The target is 8-oxo-dGTP diphosphatase from Paenibacillus.

Target sequence: MLHLRKIHVALVWITDDAGNVLLVKNVKGDRTYWDLPGGAVEEGETFEQAAVREAREETGLHVVLTGLSSLREKIFSETGSHAVIVTFFAQITHGEMSCQGDPDQDIAELRWADMDTARRLMPALFEELRLSSAGDNYAYHGTV

Starting minibinder sequence: MKNVKRRGNQEYKDKNGKYMAKLFLIFKDGTKKSKTFEISEKLWNRLKNDEKFYDIAVKRLFELFAEGDDEAFEKFLEKLK

Predicted structure:
């Protein structure tokens, strides 16, 4: 690989009081799949800012981040992309949903799923979490 | 679905052990609708274990709910058992 375009992605675990996790249905070409809310970090944003913004945009929920769930990397050789993916735990601060109208916009679909269902719907994510679940905690303190 | 910004589904057991589903819609103008109804244990298990069935059944329930056709909604729900 000569050069990879770097993509920064922020995802969030949003849970309700019953321990269900909020999932968003994604459409890519002819395939659909469920994933955590999130998306690309935009110019001038931190990962945390992107996580909070994407939660609001995709679910209408306002959240605060409560910790780091995982940091992952993926190389997509077909597109030549190197993705750095940060996933946060989040807590809902208020559940008032806001709608932004766009008559040509695709309908975003949400699903509150229990953890068994989420595992079946996102098997790669849960396998990656299992591989990293040795109890390691680290704090990133900025510049290396 | 006309003028729908976001839709969502939650399946849960209530305090009496009944299997429940809640659908919600958020329209582009900001109005919200929700509908809560009981489902059978058989339907509950099928929804959890058959994602193709989930997609078809839930999509149709949302369409009927968004149109406000309560009779067609109940007929379709009864057909799913």
């Amino acid at each position: 690989m000569l050069h990879l375009r770097k993509i920064h992605v922020a995802l969030v675990w949003i849970t309700d009081d019953a321990g269900n996790v909020l999932l968003v249905k994604n459409v890519k070409g002819d395939r659909t799949y469920w994933d955590l809310p999130g998306g690309a970090v935009e110019e001038g944003e931190t990962f945390e800012q992107a996580a909070v913004r994407e939660a609001r945009e995709e679910t209408g929920l306002h959240v605060v981040l409560t910790g780091l769930s995982s940091l992952r990397e993926k190389i997509f050789s077909e597109t030549g992309s190197h993705a750095v993916i940060v996933t946060f735990f989040a807590q809902i601060t208020h559940g008032e949903m806001s709608c932004q109208g766009d008559p040509d916009q695709d309908i975003a679909e949400l699903r509150w799923a229990d953890m068994d269902t989420a595992r079946r719907l996102m098997p790669a994510l849960f396998e990656e979490l299992r591989l990293s679940s040795a109890g390691d905690n680290y704090a990133y303190h900025g510049t290396v | 679905m006309k003028n729908v910004k976001r839709r969502g589904n939650q399946e849960y057991k209530d305090k009496n052990g009944k299997y429940m589903a809640k659908l919600f819609l958020i329209f582009k103008d900001g109005t919200k609708k929700s509908k809560t109804f009981e489902i059978s244990e058989k339907l509950w298990n099928r929804l959890k274990n058959d994602e193709k069935f989930y997609d078809i059944a839930v999509k149709r329930l949302f369409e009927l709910f968004a149109e406000g056709d309560d009779e067609a909604f109940e007929k379709f729900l009864e057909k799913l058992k």

All structures and binding changes described here are computed predictions, not experimental observations.

The first trial makes the mutation Asn9→Phe in the binder's first strand. The starting design, which serves as the initial reference, has no reliable placement on the target, so Asn9 has no known partners. Predicted binding is essentially unchanged. The variant cannot be placed reliably either, and the mutation is set aside.

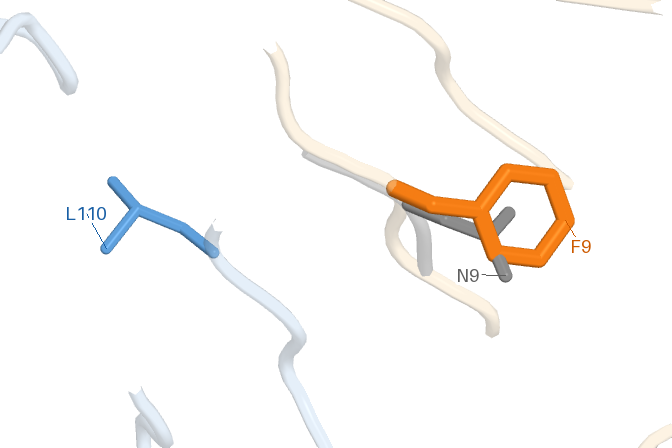
Asn9→Phe near target Leu110, with the old side chain in gray, the new one in orange and target residues in blue. Here and below, any dashes link polar atoms that lie close in one sampled model; the text goes by what most predictions agree on, which may be fewer bonds.

Glu51→Ser shortens and neutralizes a side chain in the binder's second helix, again with no contacts to go on. The computed consequence for complex formation is a loss. With neither design settled on the target, the cause cannot be traced, and Glu51 stays.

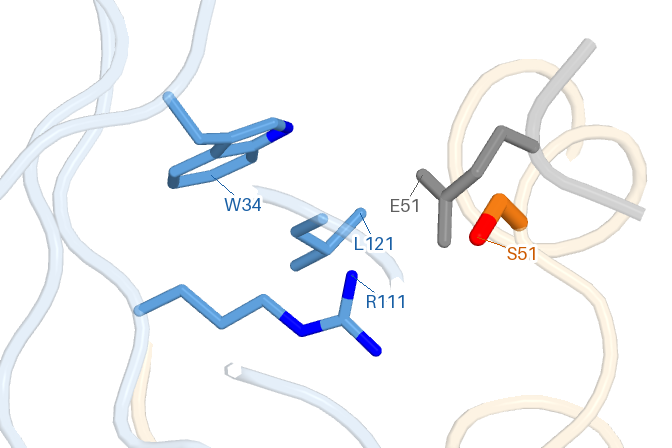
Glu51→Ser with target Trp34, Arg111 and Leu121.

Arg7→Met/Glu51→Asp/Asp55→Leu alters the first strand and second helix together, at positions with no established partners. The combination compromises predicted affinity. There is still no dependable model of the complex to assign blame, and all three mutations are dropped.

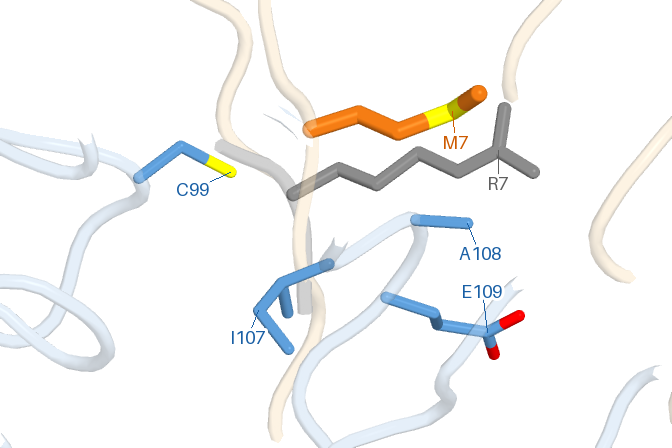
Arg7→Met with target Cys99, Ile107, Ala108 and Glu109.

Arg6→Met replaces a charged residue of the first strand, also without known partners. Predicted binding improves greatly relative to the reference. A well-defined complex now appears, with Met6 nestled against Met97, Ser98 and Cys99 of a target loop and Ala108 and Leu110 of a target strand. This largely nonpolar site probably suits a flexible, uncharged side chain that can be buried at little cost. The variant becomes the reference.

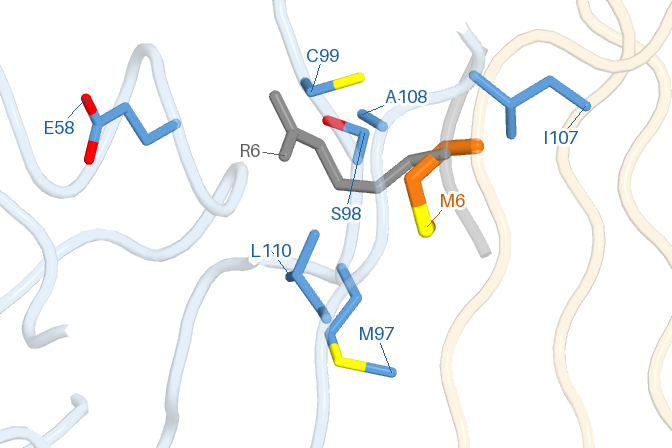
Arg6→Met among target Glu58, Met97, Ser98, Cys99, Ile107, Ala108 and Leu110.

Gln10→Arg changes a first-strand residue that rests on the target's Trp112. The model finds no real difference in complex formation. Arg10 keeps that contact and forms a salt bridge with target Asp16, but the cost of stripping water from the charges may offset their attraction. The reference keeps Gln10.

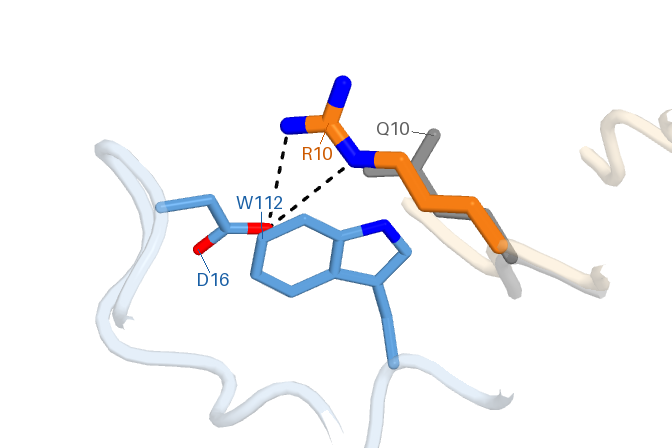
Gln10→Arg with target Asp16 and Trp112.

In the trial of Arg7→Ile, the original arginine lies against target Ile107 and Glu109 and makes a salt bridge with the latter, while its backbone hydrogen-bonds to those of target Ala108 and Leu110. The mutation boosts predicted affinity. Ile7 gives up the salt bridge but preserves the packing and the backbone bonds. Isoleucine is β-branched and favors an extended backbone, so it plausibly steadies the pairing of binder and target strands while offering Ile107 a nonpolar neighbor. Ile7 joins the reference.

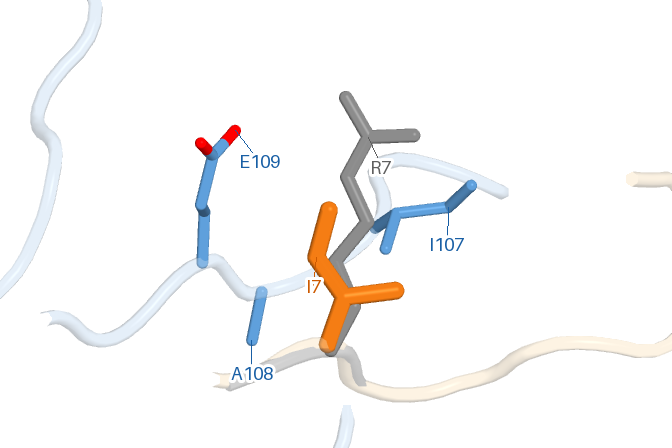
Arg7→Ile with target Ile107, Ala108 and Glu109.

Gly8→Ile/Gln10→Arg/Asn49→Glu comes next. Gly8 only grazes target Met97 and Leu110; Gln10 rests on target Trp112 and, in this reference, hydrogen-bonds to target Asp16; Asn49, in the first helix, brushes target Arg120. Binding is predicted to improve. Ile8 packs against Met97 and Leu110, Arg10 pairs with Asp16 while staying on Trp112, and Glu49 remains marginal. The binder's Lys5 loses contact with target Gly101. Replacing a flexible glycine within a strand may help, and Gln10→Arg made little difference alone, but this trial cannot divide the credit. All three mutations are carried forward.

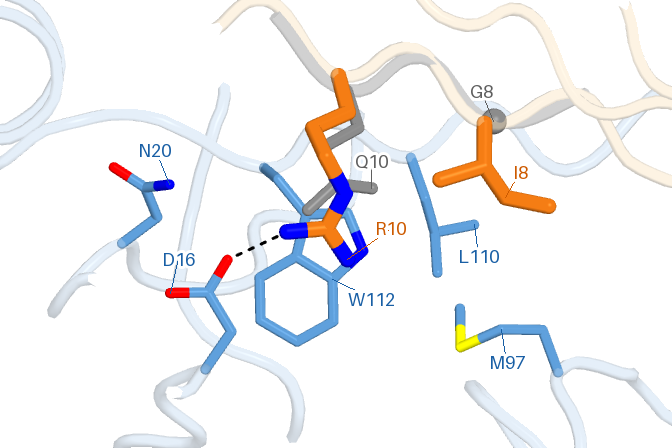
Gly8→Ile and Gln10→Arg with target Asp16, Asn20, Met97, Leu110 and Trp112.

Lys5→Ile/Met6→Trp changes neighbors in the first strand. Lys5 lies along target Cys99, hydrogen-bonds to its backbone and pairs backbone to backbone with target Ala108; Met6 sits among target Ser98, Cys99, Ala108 and Leu110. The computed effect on complex formation is a large loss. Ile5 retains only the backbone pairing, while Trp6 leaves Ser98 and reaches target Glu58, Thr59 and Gly60. The lost hold on the loop at position 5, a ring too bulky for position 6, or both could be responsible. Neither mutation is kept.

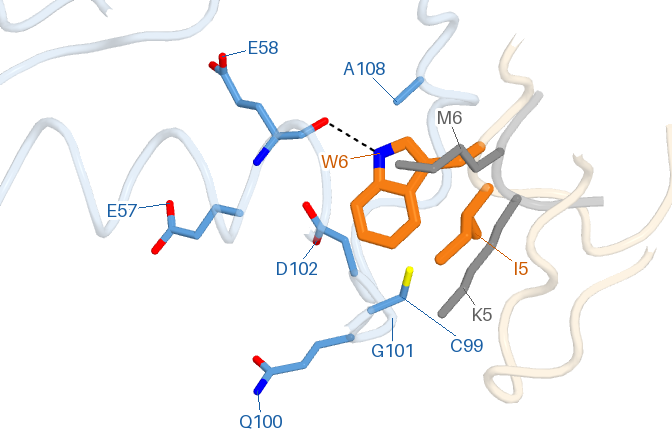
Lys5→Ile and Met6→Trp with target Glu57, Glu58, Cys99, Gly101 and Ala108.

Val4→Leu/Arg10→Ile/Glu11→Asn touches both ends of the same strand. Val4, in the preceding loop, packs against target Ile107; Arg10 engages target Asp16 and Trp112; Glu11 skims Trp112. The set severely compromises predicted affinity and is discarded. The variant has no reliable placement. It necessarily forfeits the salt bridge at position 10, but the other mutations may share the blame.

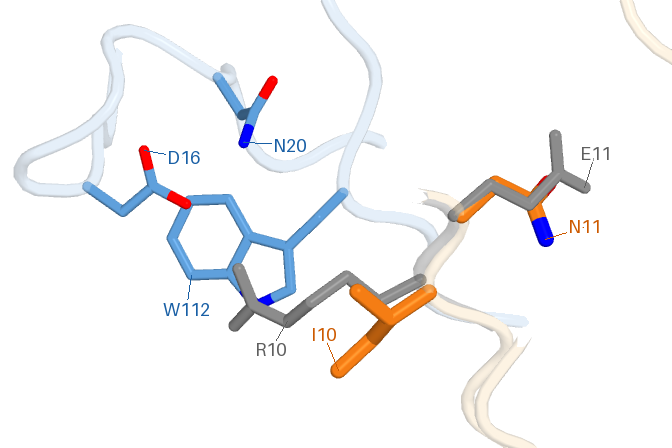
Arg10→Ile and Glu11→Asn with target Asp16, Asn20 and Trp112.

Arg10→Ile is then tried alone, replacing the residue that pairs with target Asp16 and lies on target Trp112. Predicted binding weakens relative to the reference. Ile10 still touches Trp112 but offers Asp16 nothing, and Phe24, in the binder's second strand, loses contact with target Met97. Since glutamine and arginine performed alike, the position seems to need a polar group able to reach Asp16, charged or not. Arg10 stays. This loss is milder than the triple mutant's, suggesting that Val4→Leu or Glu11→Asn added harm there.

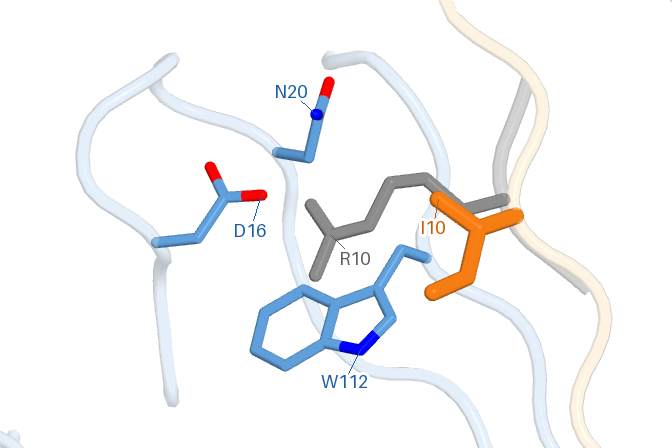
Arg10→Ile with target Asp16, Asn20 and Trp112.

Ile8→Glu puts a charge where the binder packs against target Met97 and Leu110. No appreciable difference in complex formation is predicted. Glu8 keeps both contacts, and also touches and hydrogen-bonds to target Trp112. Its methylene groups probably supply enough nonpolar surface while the carboxylate finds a partner. The reference retains Ile8.

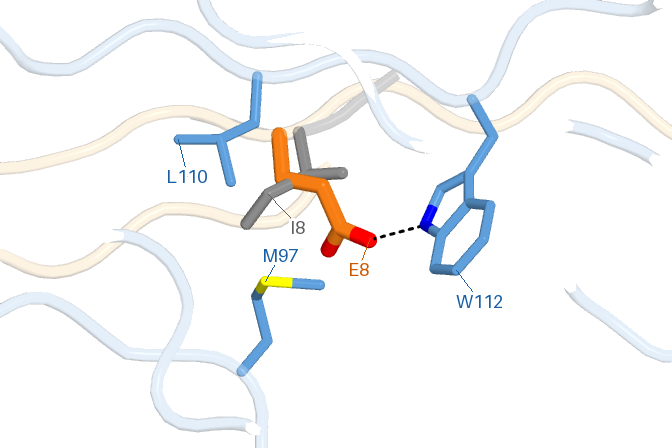
Ile8→Glu with target Met97, Leu110 and Trp112.

Met6→Arg returns the starting residue to the site lined by target Ser98, Cys99, Ala108 and Leu110. The mutation compromises predicted affinity. Arg6 hydrogen-bonds to the backbones of target Glu57, Glu58 and Ser98 and touches target Thr59, Ala108 and Leu110, but no longer packs on Ser98 or Cys99. Elsewhere, the binder's Lys5 gains a bond to the backbone of target Asp102, and its Phe24 leaves target Met97. The added hydrogen bonds apparently fail to repay the burial of a charge, in agreement with the earlier gain from Arg6→Met. Met6 remains.

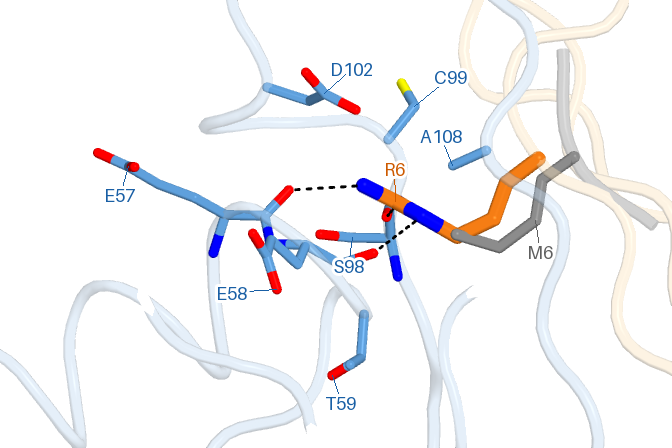
Met6→Arg with target Glu57, Glu58, Thr59, Ser98, Cys99 and Ala108.

Ile8→Ala trims the side chain that meets target Met97 and Leu110. Computed binding is about the same as for the reference. Ala8 still reaches both residues, although the binder's Phe24 loses its contact with Met97. With isoleucine, glutamate and alanine all comparable, this position appears to demand little in size or polarity, so the bulk of Ile8 is unlikely to explain the gain that accompanied its arrival. The reference is unchanged.

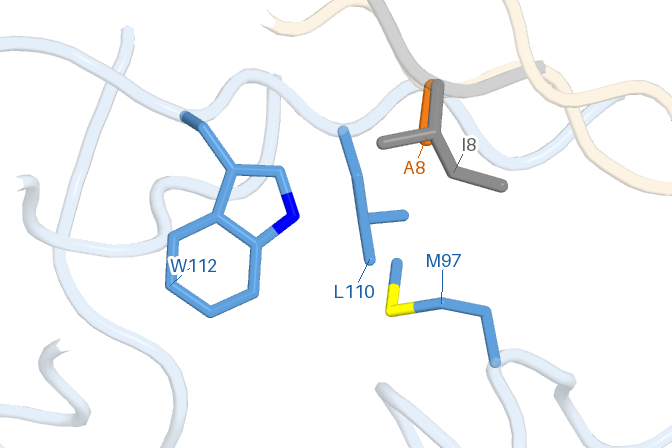
Ile8→Ala with target Met97, Leu110 and Trp112.

Met6→His/Ile7→Arg/Ile8→Gly rewrites the middle of the first strand. On the target, Met6 contacts Ser98, Cys99, Ala108 and Leu110; Ile7 packs on Ile107 and Glu109 and bonds through its backbone to Ala108 and Leu110; Ile8 meets Met97 and Leu110. The predicted result for complex formation is a heavy loss, and the set is rejected. No dependable complex emerges. Arg7 and Gly8 were both present in an earlier, well-placed design, which casts suspicion on the rigid, polar His6, though undoing earlier improvements probably contributes too.

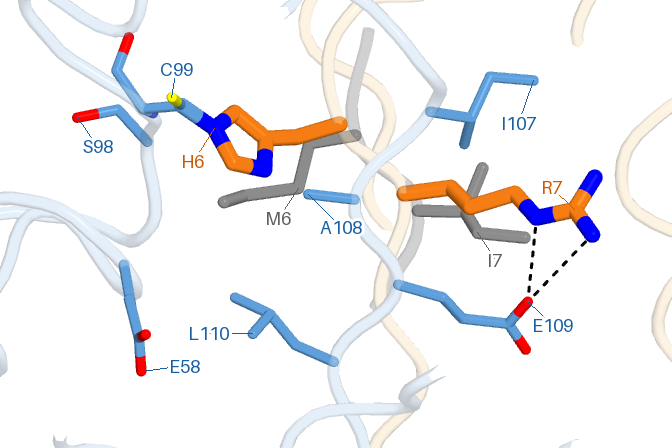
Met6→His and Ile7→Arg with target Glu58, Ser98, Cys99, Ile107, Ala108, Glu109 and Leu110.

Lys28→Arg changes a binder loop residue that makes no lasting contact with the target. The mutation spares predicted affinity without raising it. Arg28 hydrogen-bonds to the backbone of target Gln105, but such a peripheral bond probably has to compete with water and adds little. It is not adopted.

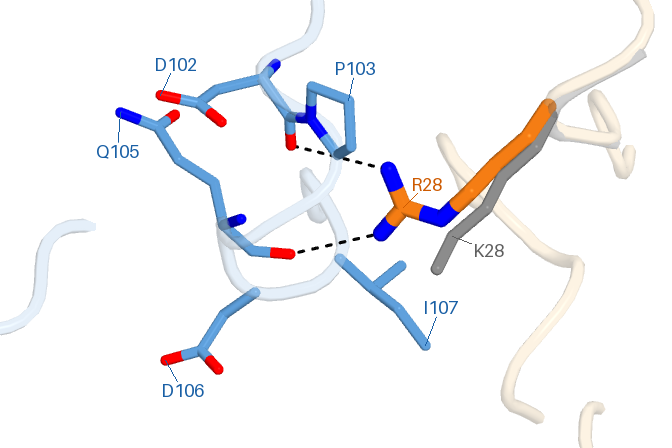
Lys28→Arg with target Asp102, Pro103, Gln105, Asp106 and Ile107.

In the trial of Asn9→Tyr/Phe24→Met, the backbone of Asn9 pairs with target Leu110 and Trp112, and Phe24 leans on target Met97. Predicted binding improves relative to the reference. Tyr9 makes the same backbone bonds and Met24 only grazes Met97, so the contacts do not explain the gain. Tyrosine's greater preference for strands, or better packing within the binder, might contribute, but neither mutation is tested alone. Both enter the reference.

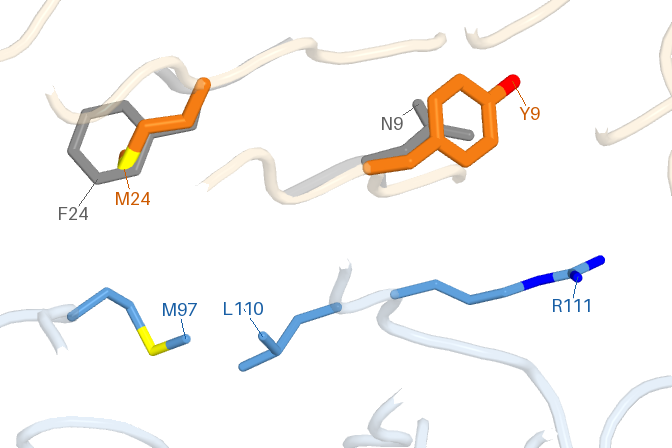
Asn9→Tyr and Phe24→Met with target Met97, Leu110 and Arg111.

Met6→Phe/Leu47→Glu replaces the methionine held among target Ser98, Cys99, Ala108 and Leu110, along with a first-helix leucine that lightly touches target Arg111. A large loss in complex formation is computed, and both mutations are dropped. The variant cannot be placed with confidence. Every ring tried at position 6 has accompanied a steep decline, which suggests a poor fit for rigid side chains. Each came with other mutations, however, and here Glu47 could also disturb the binder's own packing.

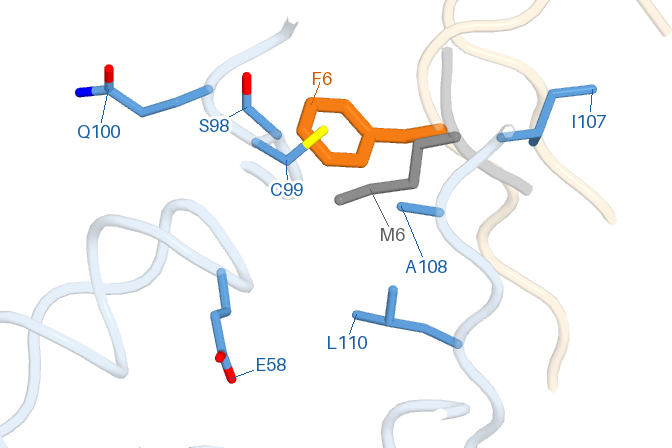
Met6→Phe, with the variant laid onto the earlier design's pose, beside target Glu58, Ser98, Cys99, Ala108 and Leu110.

Tyr9→Arg/Glu51→Ala/Lys59→Ile spans the first strand and second helix. Tyr9 pairs through its backbone with target Leu110 and Trp112. Glu51 hydrogen-bonds to target Trp34, forms a salt bridge with target Arg111 and touches target Leu121. Lys59 makes a salt bridge with target Glu109, though it lies near the like charge of target Lys25. The combination sharply compromises predicted affinity and is not kept.

Ala51 and Ile59 make no lasting target contacts. Arg9 keeps the backbone bonds and pairs with Glu109, but presses against the positively charged Arg111. The binder's Glu11 gains a salt bridge to Arg111, while its Ile8, Lys32 and Lys48 lose, respectively, packing on target Leu110 and hydrogen bonds with target Met97 and Arg120. Removing the helix's polar anchors and crowding like charges are both plausible causes. The earlier decline with Glu51→Ser, though it lacked a reliable structure, also points to a role for Glu51.

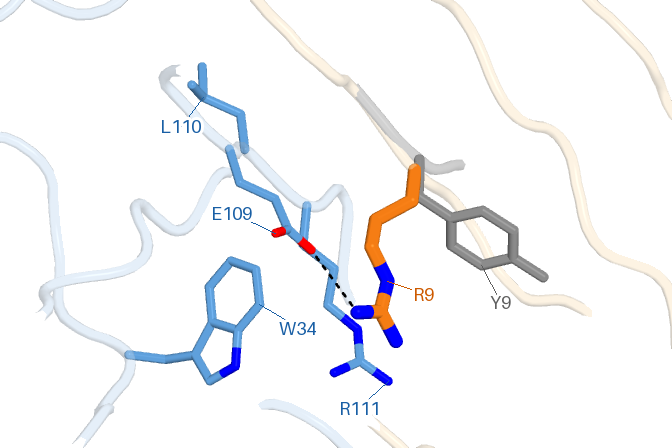
Tyr9→Arg with target Trp34, Glu109, Leu110 and Arg111.

The best design overall is the reference established by Asn9→Tyr/Phe24→Met. It differs from the start by Arg6→Met/Arg7→Ile/Gly8→Ile/Asn9→Tyr/Gln10→Arg/Phe24→Met/Asn49→Glu, has a confidently modelled interface and is predicted to bind far better.

Final sequence: MKNVKMIIYREYKDKNGKYMAKLMLIFKDGTKKSKTFEISEKLWNRLKEDEKFYDIAVKRLFELFAEGDDEAFEKFLEKLK

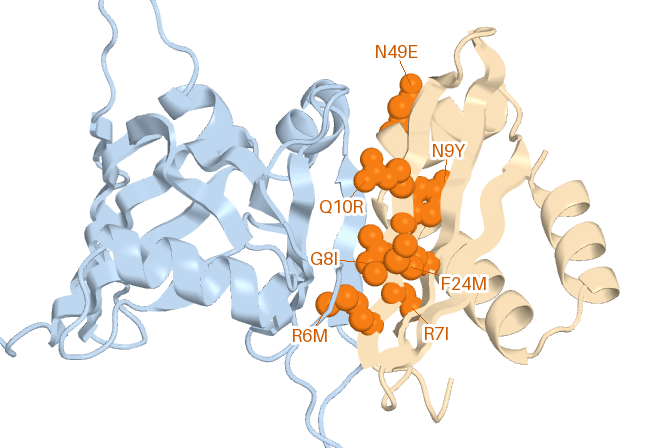
The whole final complex, with the target in pale blue, the binder in pale orange and the side chains that differ from the start as orange spheres.

For this target, the predictions favor a binder strand whose backbone, at positions 5, 7 and 9, pairs with target Ala108, Leu110 and Trp112. The clearest side-chain preference is at position 6, where flexible, nonpolar methionine fits between that target strand and the loop bearing Cys99. Position 7 favors isoleucine beside target Ile107, even at the cost of a salt bridge, and position 10 favors a long polar residue that lies on Trp112 and reaches target Asp16. Position 8 accepts small, branched or acidic residues. Tyr9 and Met24 are supported only as a pair.

The modelled interface also rests on binder residues whose individual worth is less certain: Met1 and Val4 against target Ile107, Lys5 along target Cys99, and Ile26 and Lys32 at target Met97. The binder's helices add complementary charges, pairing Lys48, Glu51, Asp55 and Lys59 with target Asp114, Arg111, Lys25 and Glu109, respectively. The predictions argue against arginine at position 6 and a purely nonpolar residue at position 10, and more tentatively against rings at position 6, a positive charge beside target Arg111 and removal of the second helix's charged contacts. They give little reason to pursue an extra hydrogen bond or salt bridge for its own sake.